Antibody Fv variants against a MafI family immunity protein

The target is a MafI family immunity protein, or possibly one domain of it: MERYVYLRSLITALLEDSPLTREEVIEDVRHLMSVGEEELAFYTMCSWLYEDALSITSSYYKRLVFAADELGTPESIRKLDELIEG

The starting antibody Fv is: VH: QVQLQQSGPRLVRPSQTLSLTCAISGDSITTDVVYWSWIRQSPSRGLEWLGRTLVNSRWRNDYAVSVKSRITVNPDTSRNQFTLQLNSVTPEDTALYYCARAKFPPRRFSRGGDYWGQGTLVTVSS VL: QSALTQPASVSGSPGQSITISCTGTSSDVGRYYPVSWYQQHPDKAPKVLLYEVSKRASGVSSRFSGSKSGNTASLTISGLQAEDQADYHCSSFLGFGSFVFGGGTKLTVL

Predicted complex (target, then binder):
């Protein structure tokens, strides 16, 4: 499997399971993946989780950490541990 | 129309706390997707973002690394205003201070409508 | 030192076009979040000219335009007028509550 196909599927699953509510953001993330901007798609998704202060589970956060590591972009999840329920 | 009116002392002694108030008219401090921010300007550093509050059901504050150990931004929803407190000031904190209603800048959804207070020149001196 | 680098000054004659650059470190500028531009006349608060790299704020003349190439955003002022003499600042939202301004550019209209 090509690495970019793997990364896209990883981010797609995270997006589908995300608490994001703004349709415009969801569409932007999908568009960015469709044009080969997987890093930017992931960063955009994570930024909006933070800006809307959307609660996430510890399990979902661990999936975000894993994706950030696979992308080599630890800055993408900066402060997202603040969103964990509890 | 949105207006931001600043108030507070113009002279502060070293080691004291700088406190400024920004009163909001024509908008609510709880408006979604906007930041209520403090920015300062000096000849040596130019414009410097200090921090912001977002006052909605979640209430979030974020501060610039350079000042985060000394800064607090406090919203007051009952008075429709927000304050800046900057502790332990030195002469290097001398600046023109602005409050601002800053846009919430998503990639595709950035909004115009930045509104700034009139500015307060604060001198930190003995 | 700012994460966004602007030239300290630029100058032009009335009627000319000038361009002010705003360059980020690595891939920060405009890659994740759009760049905004502010105009500031002496003794006045800054006001937004452009947002999302190239979109004009309400009431801003079409003489002001913006573009991006790589990690550099550009503000272009065509048909330069005396009233355009001001300081110009770029800014970027860096995500996660962080925001940064460039060092500012003084435009002189000769």
């Amino acid at each position: 499997m090509e690495r970019y196909v793997y990364l896209r599927s990883l981010i797609t699953a995270l997006l589908e399971d995300s608490p994001l509510t703004r349709e415009e953001v969801i569409e932007d993330v999908r568009h960015l993946m469709s044009v080969g901007e997987e890093e930017l798609a992931f960063y955009t998704m994570c930024s909006w989780l933070y800006e809307d202060a959307l609660s996430i589970t510890s399990s979902y956060y661990k999936r975000l950490v894993f994706a950030a590591d696979e992308l080599g972009t630890p800055e993408s999840i900066r402060k997202l541990d603040e969103l964990i329920e509890g | 129309q949105v207006q931001l009116q600043q108030s507070g002392p113009r002279l502060v002694r070293p080691s004291q706390t700088l406190s400024l108030t920004c009163a909001i008219s024509g908008d609510s401090i709880t408006t979604d997707v906007v930041y209520w921010s403090w920015i300062r300007q000096s000849p040596s550093r130019g414009l410097e973002w200090l921090g912001r509050t977002l006052v909605n059901s979640r209430w979030r504050n974020d501060y610039a690394v350079s000042v985060k150990s000394r800064i607090t931004v406090n919203p007051d929803t009952s008075r429709n205003q927000f304050t800046l407190q900057l502790n332990s000031v030195t002469p290097e904190d001398t600046a023109l201070y602005y409050c601002a209603r800053a846009k919430f800048p998503p990639r595709r959804f950035s909004r115009g409508g930045d509104y700034w207070g009139q500015g307060t020149l604060v001198t930190v001196s003995s | 030192q700012s994460a966004l680098t602007q030239p300290a000054s630029v100058s032009g004659s009335p009627g000319q076009s000038i361009t002010i650059s705003c360059t980020g470190t690595s891939s920060d500028v405009g890659r994740y979040y759009p760049v905004s531009w502010y105009q500031q006349h002496p003794d006045k608060a800054p006001k937004v000219l452009l947002y999302e790299v190239s979109k004009r704020a309400s009431g801003v003349s079409s003489r002001f335009s913006g573009s991006k190439s790589g990690n550099t955003a550009s503000l272009t002022i065509s048909g330069l007028q005396a009233e355009d003499q001001a300081d110009y600042h770029c800014s970027s939202f860096l995500g996660f509550g962080s925001f940064v301004f460039g060092g500012g550019t003084k435009l002189t209209v000769l």

Binder residues are marked HC for the heavy chain or LC for the light chain, and unmarked residues belong to the target. Numbering is sequential along each chain. Every structure, and every gain, loss or tie described here, is a computed estimate rather than a measurement.

The site is mostly helical, with aromatic Tyr43, Trp48 and Tyr50 among acidic Glu51 and Asp52 and basic Arg22, Arg78 and Lys79. At the start, the heavy chain engages Arg22 and the stretch from Trp48 to Ala53, while the light chain covers Tyr43 and its surroundings. Each step mutates the parent, meaning the best design so far.

Step 1 makes HC Phe104Tyr and HC Pro106Phe in CDR-H3, and ranks about level with the parent. HC Tyr104 keeps the packing against Trp48 but exchanges Glu51 for Arg22, and HC Phe106 meets Trp48 more fully than proline does. The salt bridge from HC Asp32 to Arg22 is lost, perhaps offsetting the added packing. Neither mutation is kept.

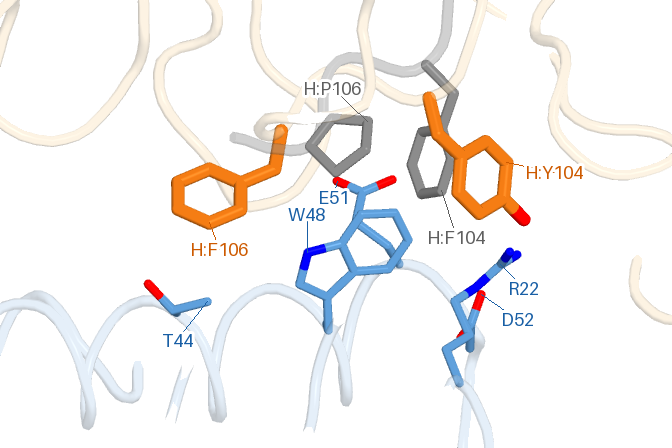
HC Phe104Tyr and HC Pro106Phe near Arg22, Trp48 and Glu51, with old side chains gray, new ones orange and target residues blue. These views use one predicted model apiece and draw its polar contacts as dashes; only those that persist from model to model count as bonds in the text.

Step 2 combines HC Tyr35Ala, HC Phe104Lys and LC Leu94Asp, and is predicted to improve binding greatly. In CDR-H1, HC Ala35 gives up the tyrosine's contacts with Glu51. HC Lys104 still lies against Trp48 and, although close to the like charge of Arg22, adds a salt bridge to Asp52 and a hydrogen bond to the Glu51 backbone. In CDR-L3, LC Asp94 retains a backbone bond to Tyr43 and gains both a backbone bond and a salt bridge to Arg78. Better charge pairing is a plausible cause, though the mutations are not separated. All three carry forward.

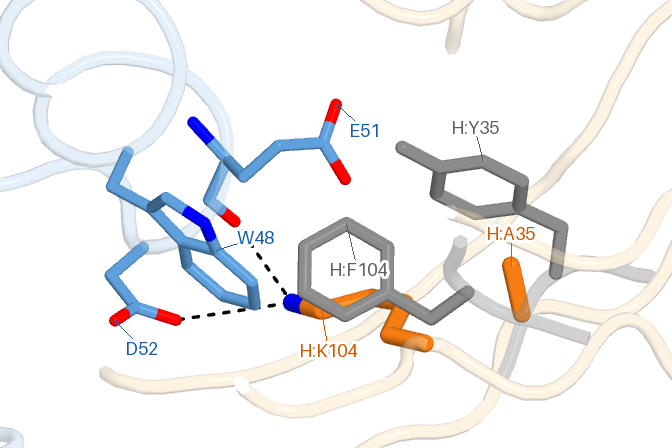
HC Phe104Lys and HC Tyr35Ala beside Trp48, Glu51 and Asp52.

With HC Pro106Lys and LC Phe93Gln, step 3 ranks lower. The lysine rests against Glu24 as the proline does, without forming a salt bridge. LC Gln93 loses the ring's packing on Glu51, and neighboring LC Asp94 loses its backbone bond to Arg78, suggesting that the ring helps seat CDR-L3.

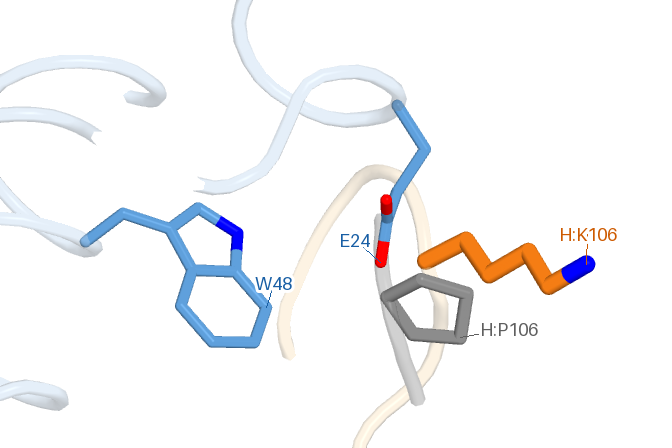
HC Pro106Lys with Glu24 and Trp48.

Step 4, HC Pro106Phe with LC Phe96Val, is predicted to impair binding. HC position 106 keeps its contact with Glu24. The parent's LC Phe96 nestles among Tyr43, Cys46, Ser47, Tyr50, Ser76, Arg78 and Leu80, whereas valine reaches only Tyr50, Arg78 and Lys79. Valine is hydrophobic but probably too small to fill this pocket.

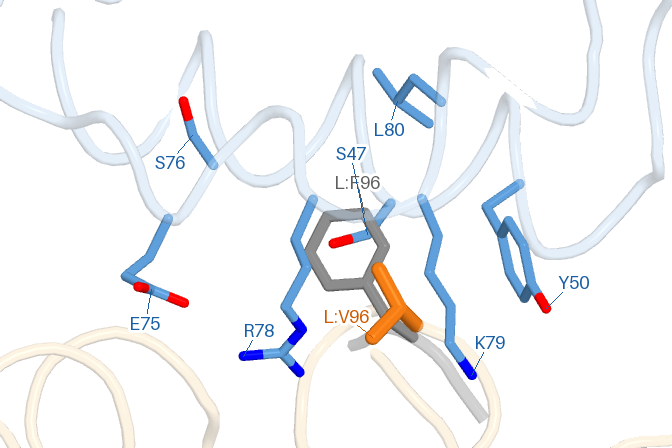
LC Phe96Val among Ser47, Tyr50, Arg78 and Leu80.

Step 5 pairs HC Arg58Ala with LC Tyr32Gly and ranks far lower. In CDR-H2, HC Arg58 only grazes the target, while LC Tyr32 in CDR-L1 hydrogen-bonds to Glu39 and lies against Leu40 and Tyr43. Neither replacement holds a contact, and the missing tyrosine looks the likelier cost.

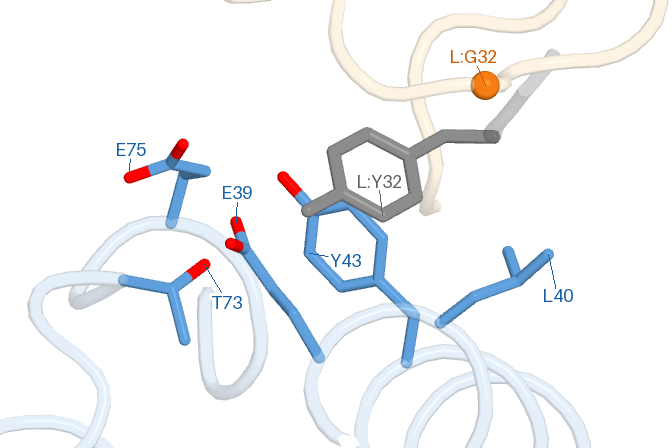
LC Tyr32Gly facing Glu39, Leu40 and Tyr43.

HC Pro105Lys and LC Phe93Tyr, in step 6, rank higher. HC position 105 just brushes Trp48 with either residue. The visible change is at LC position 93, where packing on Glu51 becomes a hydrogen bond. Tyrosine keeps the ring and offers the carboxylate a hydroxyl, which may account for the gain. Both mutations join the parent.

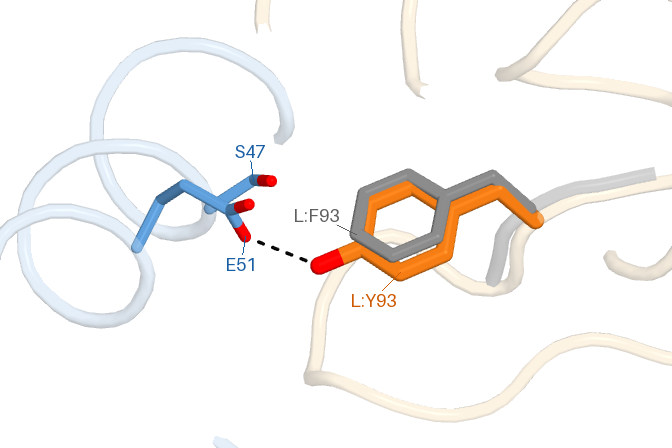
LC Phe93Tyr beside Ser47 and Glu51.

Step 7 introduces LC Tyr32Asn and LC Tyr93Arg, and is predicted to impair binding severely. The short asparagine loses the tyrosine's packing on Leu40 and Tyr43 and its hydrogen bond, which in this parent goes to Glu75. LC Tyr33 also lets go of Ser47. LC Arg93 replaces the hydrogen bond to Glu51 with a salt bridge, which evidently does not make up the difference.

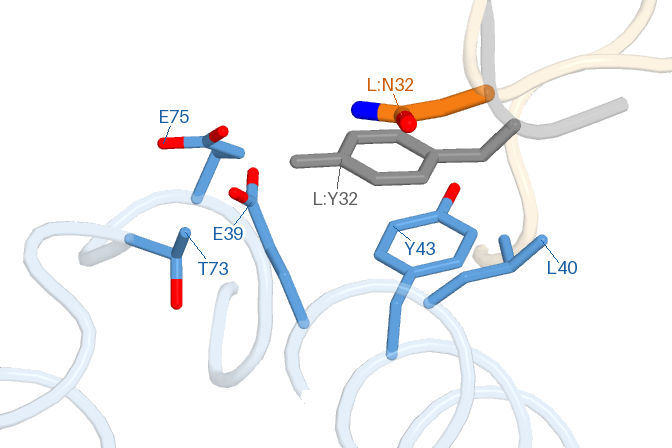
LC Tyr32Asn near Leu40, Tyr43 and Glu75.

In step 8, HC Pro106Thr and LC Phe96Lys rank far below the parent. The threonine leaves Glu24, and the lysine abandons the phenylalanine's pocket, keeping only a faint touch on Tyr43. CDR-L1 loses hydrogen bonds to Glu75 and Ser47 as well. The cost of burying a charge may explain the retreat.

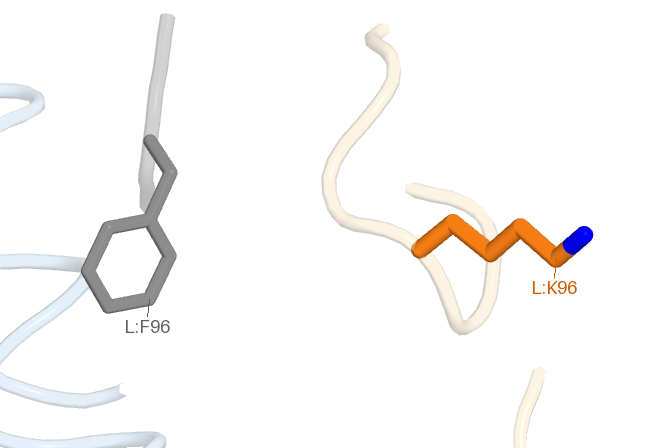
LC Phe96Lys, with the parent laid onto the new pose and no target residue near enough to draw.

Step 9 makes LC Asp94Ile and LC Gly97Asp, and predicted binding falls sharply. Isoleucine loses all of the aspartate's contacts with Tyr43 and Arg78. LC Asp97, replacing a glycine that skims Tyr50, forms salt bridges with Arg78 and Lys79, but packing on Glu24 and Tyr43 is lost elsewhere. An acid further along the loop appears to be no substitute for one at LC position 94.

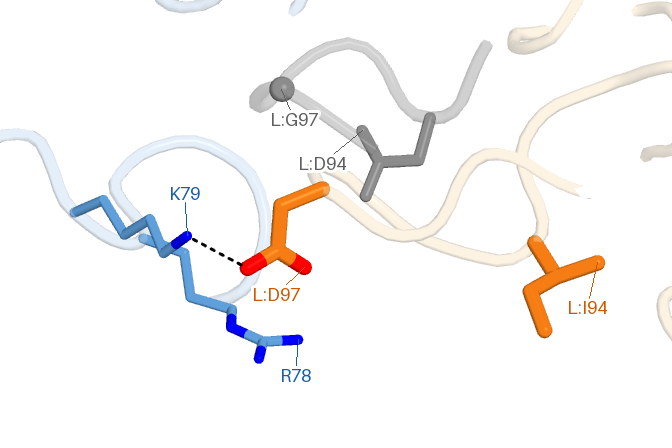
LC Asp94Ile and LC Gly97Asp by Arg78 and Lys79, with the parent laid onto the new pose.

Step 10, with HC Lys105Pro, HC Pro106Phe and LC Asp94Leu, ranks much lower. HC Pro105 gains a backbone bond to Trp48 and packing on Glu51, and HC Phe106 stays against Glu24. LC Leu94 keeps only the backbone bond to Arg78, while LC Tyr33 and LC Gly95 lose contacts with Ser47. As in step 9, the missing salt bridge to Arg78 is a likely contributor.

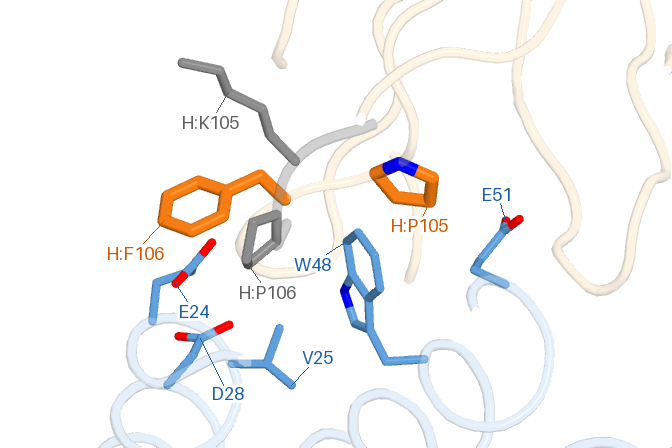
HC Lys105Pro and HC Pro106Phe near Glu24, Trp48 and Glu51.

HC Arg58Gly and LC Tyr32Arg leave the ranking essentially unchanged in step 11. Glycine removes only a glancing contact with Ala53. LC Arg32 preserves the packing on Leu40 and Tyr43, forms salt bridges with Glu39 and Glu75, and hydrogen-bonds to Thr73. Its long side chain seems able to stand in for the ring, though LC Tyr33 loses its hold on Tyr43 and Ser47. The parent stays.

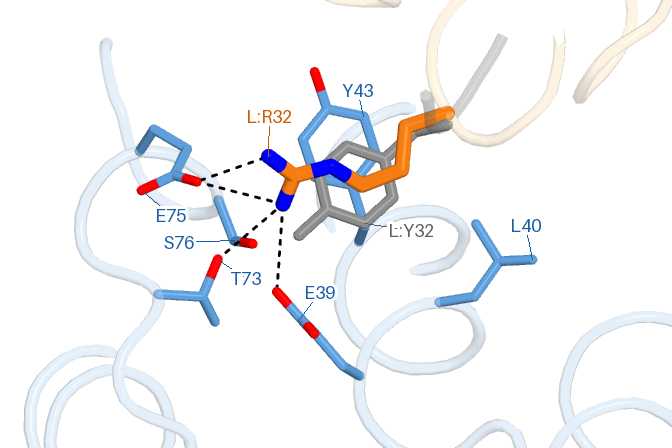
LC Tyr32Arg among Glu39, Leu40, Tyr43 and Glu75.

Step 12 brings together HC Pro106Trp, HC Arg107His and LC Tyr93Arg, and is predicted to impair binding greatly. CDR-H3 shifts: the tryptophan gives up Glu24 and scarcely reaches Trp48, and the histidine meets Arg22 where the arginine lies against Asp28. LC Arg93 loses the hydrogen bond to Glu51 and this time forms no salt bridge. Either loop could be responsible.

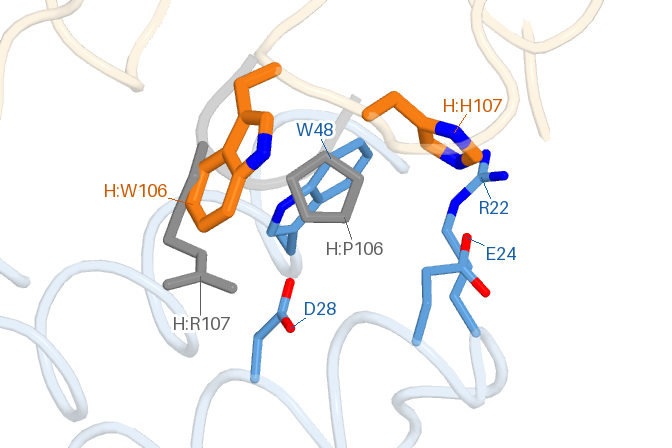
HC Pro106Trp and HC Arg107His near Arg22, Glu24, Asp28 and Trp48, with the parent laid onto the new pose.

Step 13, HC Pro106Ala with LC Phe96Arg, ranks far lower. Alanine retains little contact with Glu24. Unlike lysine, arginine stays in the pocket, hydrogen-bonding to Ser47 and the backbones of Ser76 and Arg78, but it loses the ring's packing on Tyr43 and Leu80. Polar bonds seem a poor exchange for aromatic packing here.

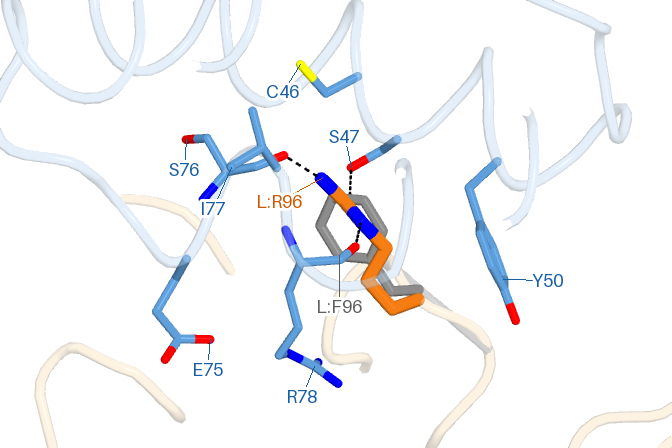
LC Phe96Arg among Cys46, Ser47, Tyr50, Ser76 and Arg78.

In step 14, HC Lys104Phe and LC Ser98Gln are predicted to improve binding. Phenylalanine gives up the salt bridge to Asp52 and only lightly touches Trp48 and Glu51, while LC position 98 grazes Lys79 before and after. Removing a positive charge near Arg22 may help, but the contacts do not clearly explain the gain. It does suggest that HC Lys104 is not essential to the benefit of step 2. Both mutations carry forward.

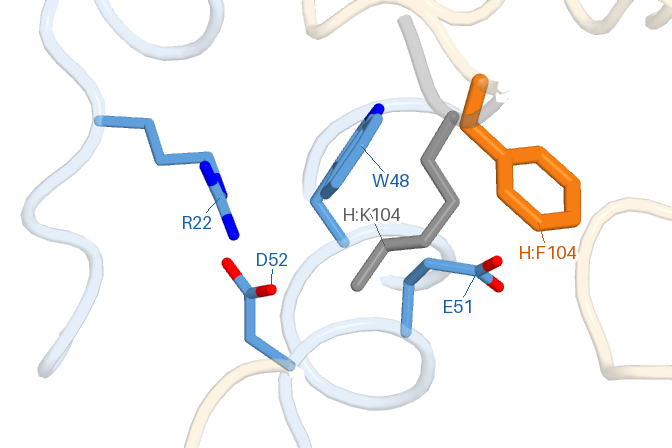
HC Lys104Phe with Arg22, Trp48, Glu51 and Asp52.

Step 15 makes HC Pro106Glu and LC Tyr32Gly, and drops far down the ranking. The proline's packing on Glu24 and backbone bond to Trp48 give way to a carboxylate close to Glu24, where repulsion is expected. Glycine removes the tyrosine's contacts with Leu40, Tyr43 and Glu75. Both mutations plausibly contribute.

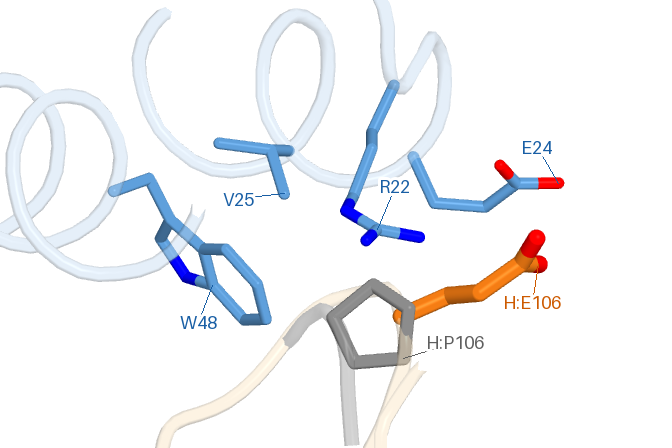
HC Pro106Glu near Arg22, Glu24 and Trp48.

LC Tyr33Leu, LC Gly95Leu and LC Phe96Leu, in step 16, rank far lower. In the parent, LC Tyr33 lies against Tyr43, both it and the LC Gly95 backbone hydrogen-bond to Ser47, and LC Phe96 fills its pocket. The variant cannot be placed reliably on the target, so its contacts are unknown.

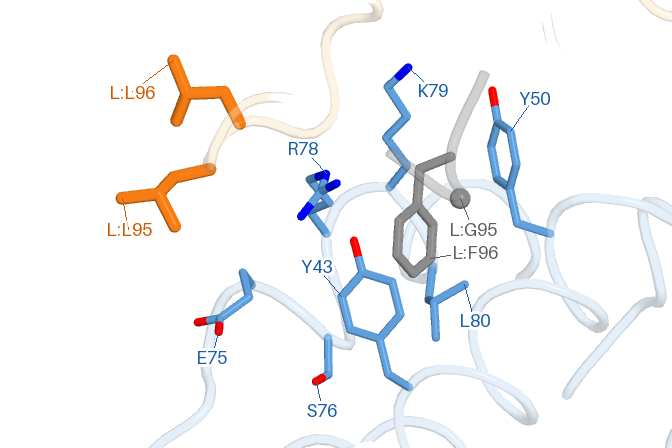
LC Gly95Leu and LC Phe96Leu laid onto the parent's pose, near Tyr43, Tyr50 and Arg78.

Step 17 combines HC Asp32Tyr, HC Arg60Gly and LC Asp94Glu, and is predicted to impair binding heavily. In the parent, HC Asp32 pairs with Arg22, HC Arg60 contacts Tyr50 and Ala53, and LC Asp94 holds Tyr43 and Arg78. No trustworthy model of the complex emerges, and whether glutamate alone could serve at LC position 94 remains open.

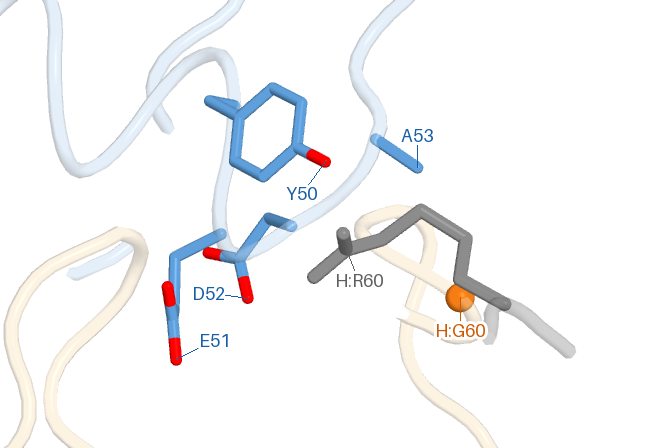
HC Arg60Gly laid onto the parent's pose, beside Tyr50 and Ala53.

With LC Ala57Pro, LC Asp94Gly and LC Gly95Phe, step 18 ranks much lower. LC position 57, in CDR-L2, has no stable contact either way. LC Gly94 loses Tyr43 and Arg78, and LC Phe95 trades the backbone bond to Ser47 for packing on Tyr43, Glu75 and Ser76. LC Phe96 meanwhile loses Tyr43, Cys46 and Ser47, so the reshaped loop may pull it partly out of its pocket.

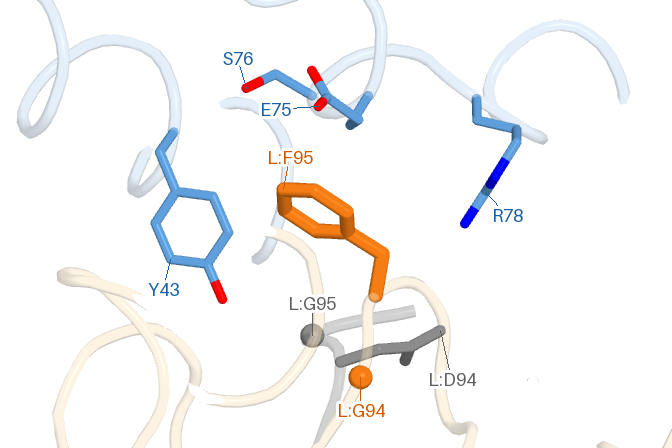
LC Asp94Gly and LC Gly95Phe near Tyr43, Glu75 and Arg78, with the parent laid onto the new pose.

The best design comes from step 14 and ranks far above the start, with a confidently predicted interface. It differs from the start by HC Tyr35Ala, HC Pro105Lys, LC Phe93Tyr, LC Leu94Asp and LC Ser98Gln.

Its sequence is: VH: QVQLQQSGPRLVRPSQTLSLTCAISGDSITTDVVAWSWIRQSPSRGLEWLGRTLVNSRWRNDYAVSVKSRITVNPDTSRNQFTLQLNSVTPEDTALYYCARAKFKPRRFSRGGDYWGQGTLVTVSS VL: QSALTQPASVSGSPGQSITISCTGTSSDVGRYYPVSWYQQHPDKAPKVLLYEVSKRASGVSSRFSGSKSGNTASLTISGLQAEDQADYHCSSYDGFGQFVFGGGTKLTVL

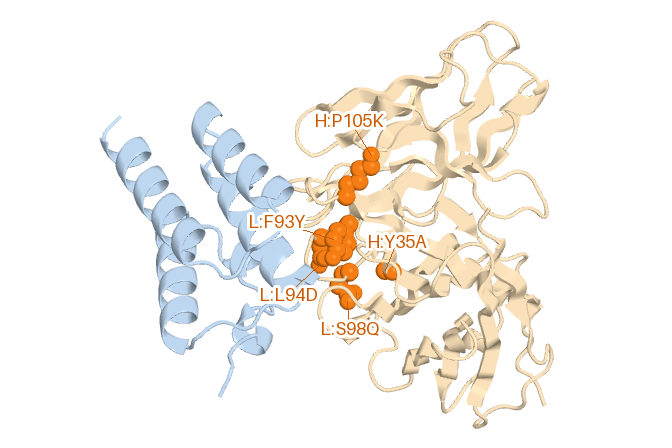
The whole complex, with the target pale blue, the binder pale orange and side chains that differ from the start as orange spheres.

The predictions favor an interface anchored by CDR-L3, although mutations always come in groups and each preference is an inference. That loop does best with tyrosine at LC 93 to hydrogen-bond to Glu51, aspartate at LC 94 to pair with Arg78, glycine at LC 95 against Ser47, and phenylalanine at LC 96 among Tyr43, Tyr50 and Leu80. LC 32 needs enough side chain to cover Leu40 and Tyr43 and reach a nearby acid, as tyrosine or arginine does, with LC Tyr33 alongside. On the heavy chain, no variant replacing HC Pro106 ranks higher, whereas HC 58 and HC 104 appear more tolerant. HC Asp32, HC Arg52, HC Arg60 and HC Arg108 supply polar contacts with Arg22, Glu51, Tyr50 and Asp28 respectively, but are probed little or not at all. The predictions argue against charged or smaller residues at LC 96, short ones at LC 32, arginine at LC 93, loss of the LC 94 aspartate, bulk at LC 95 and an acid facing Glu24.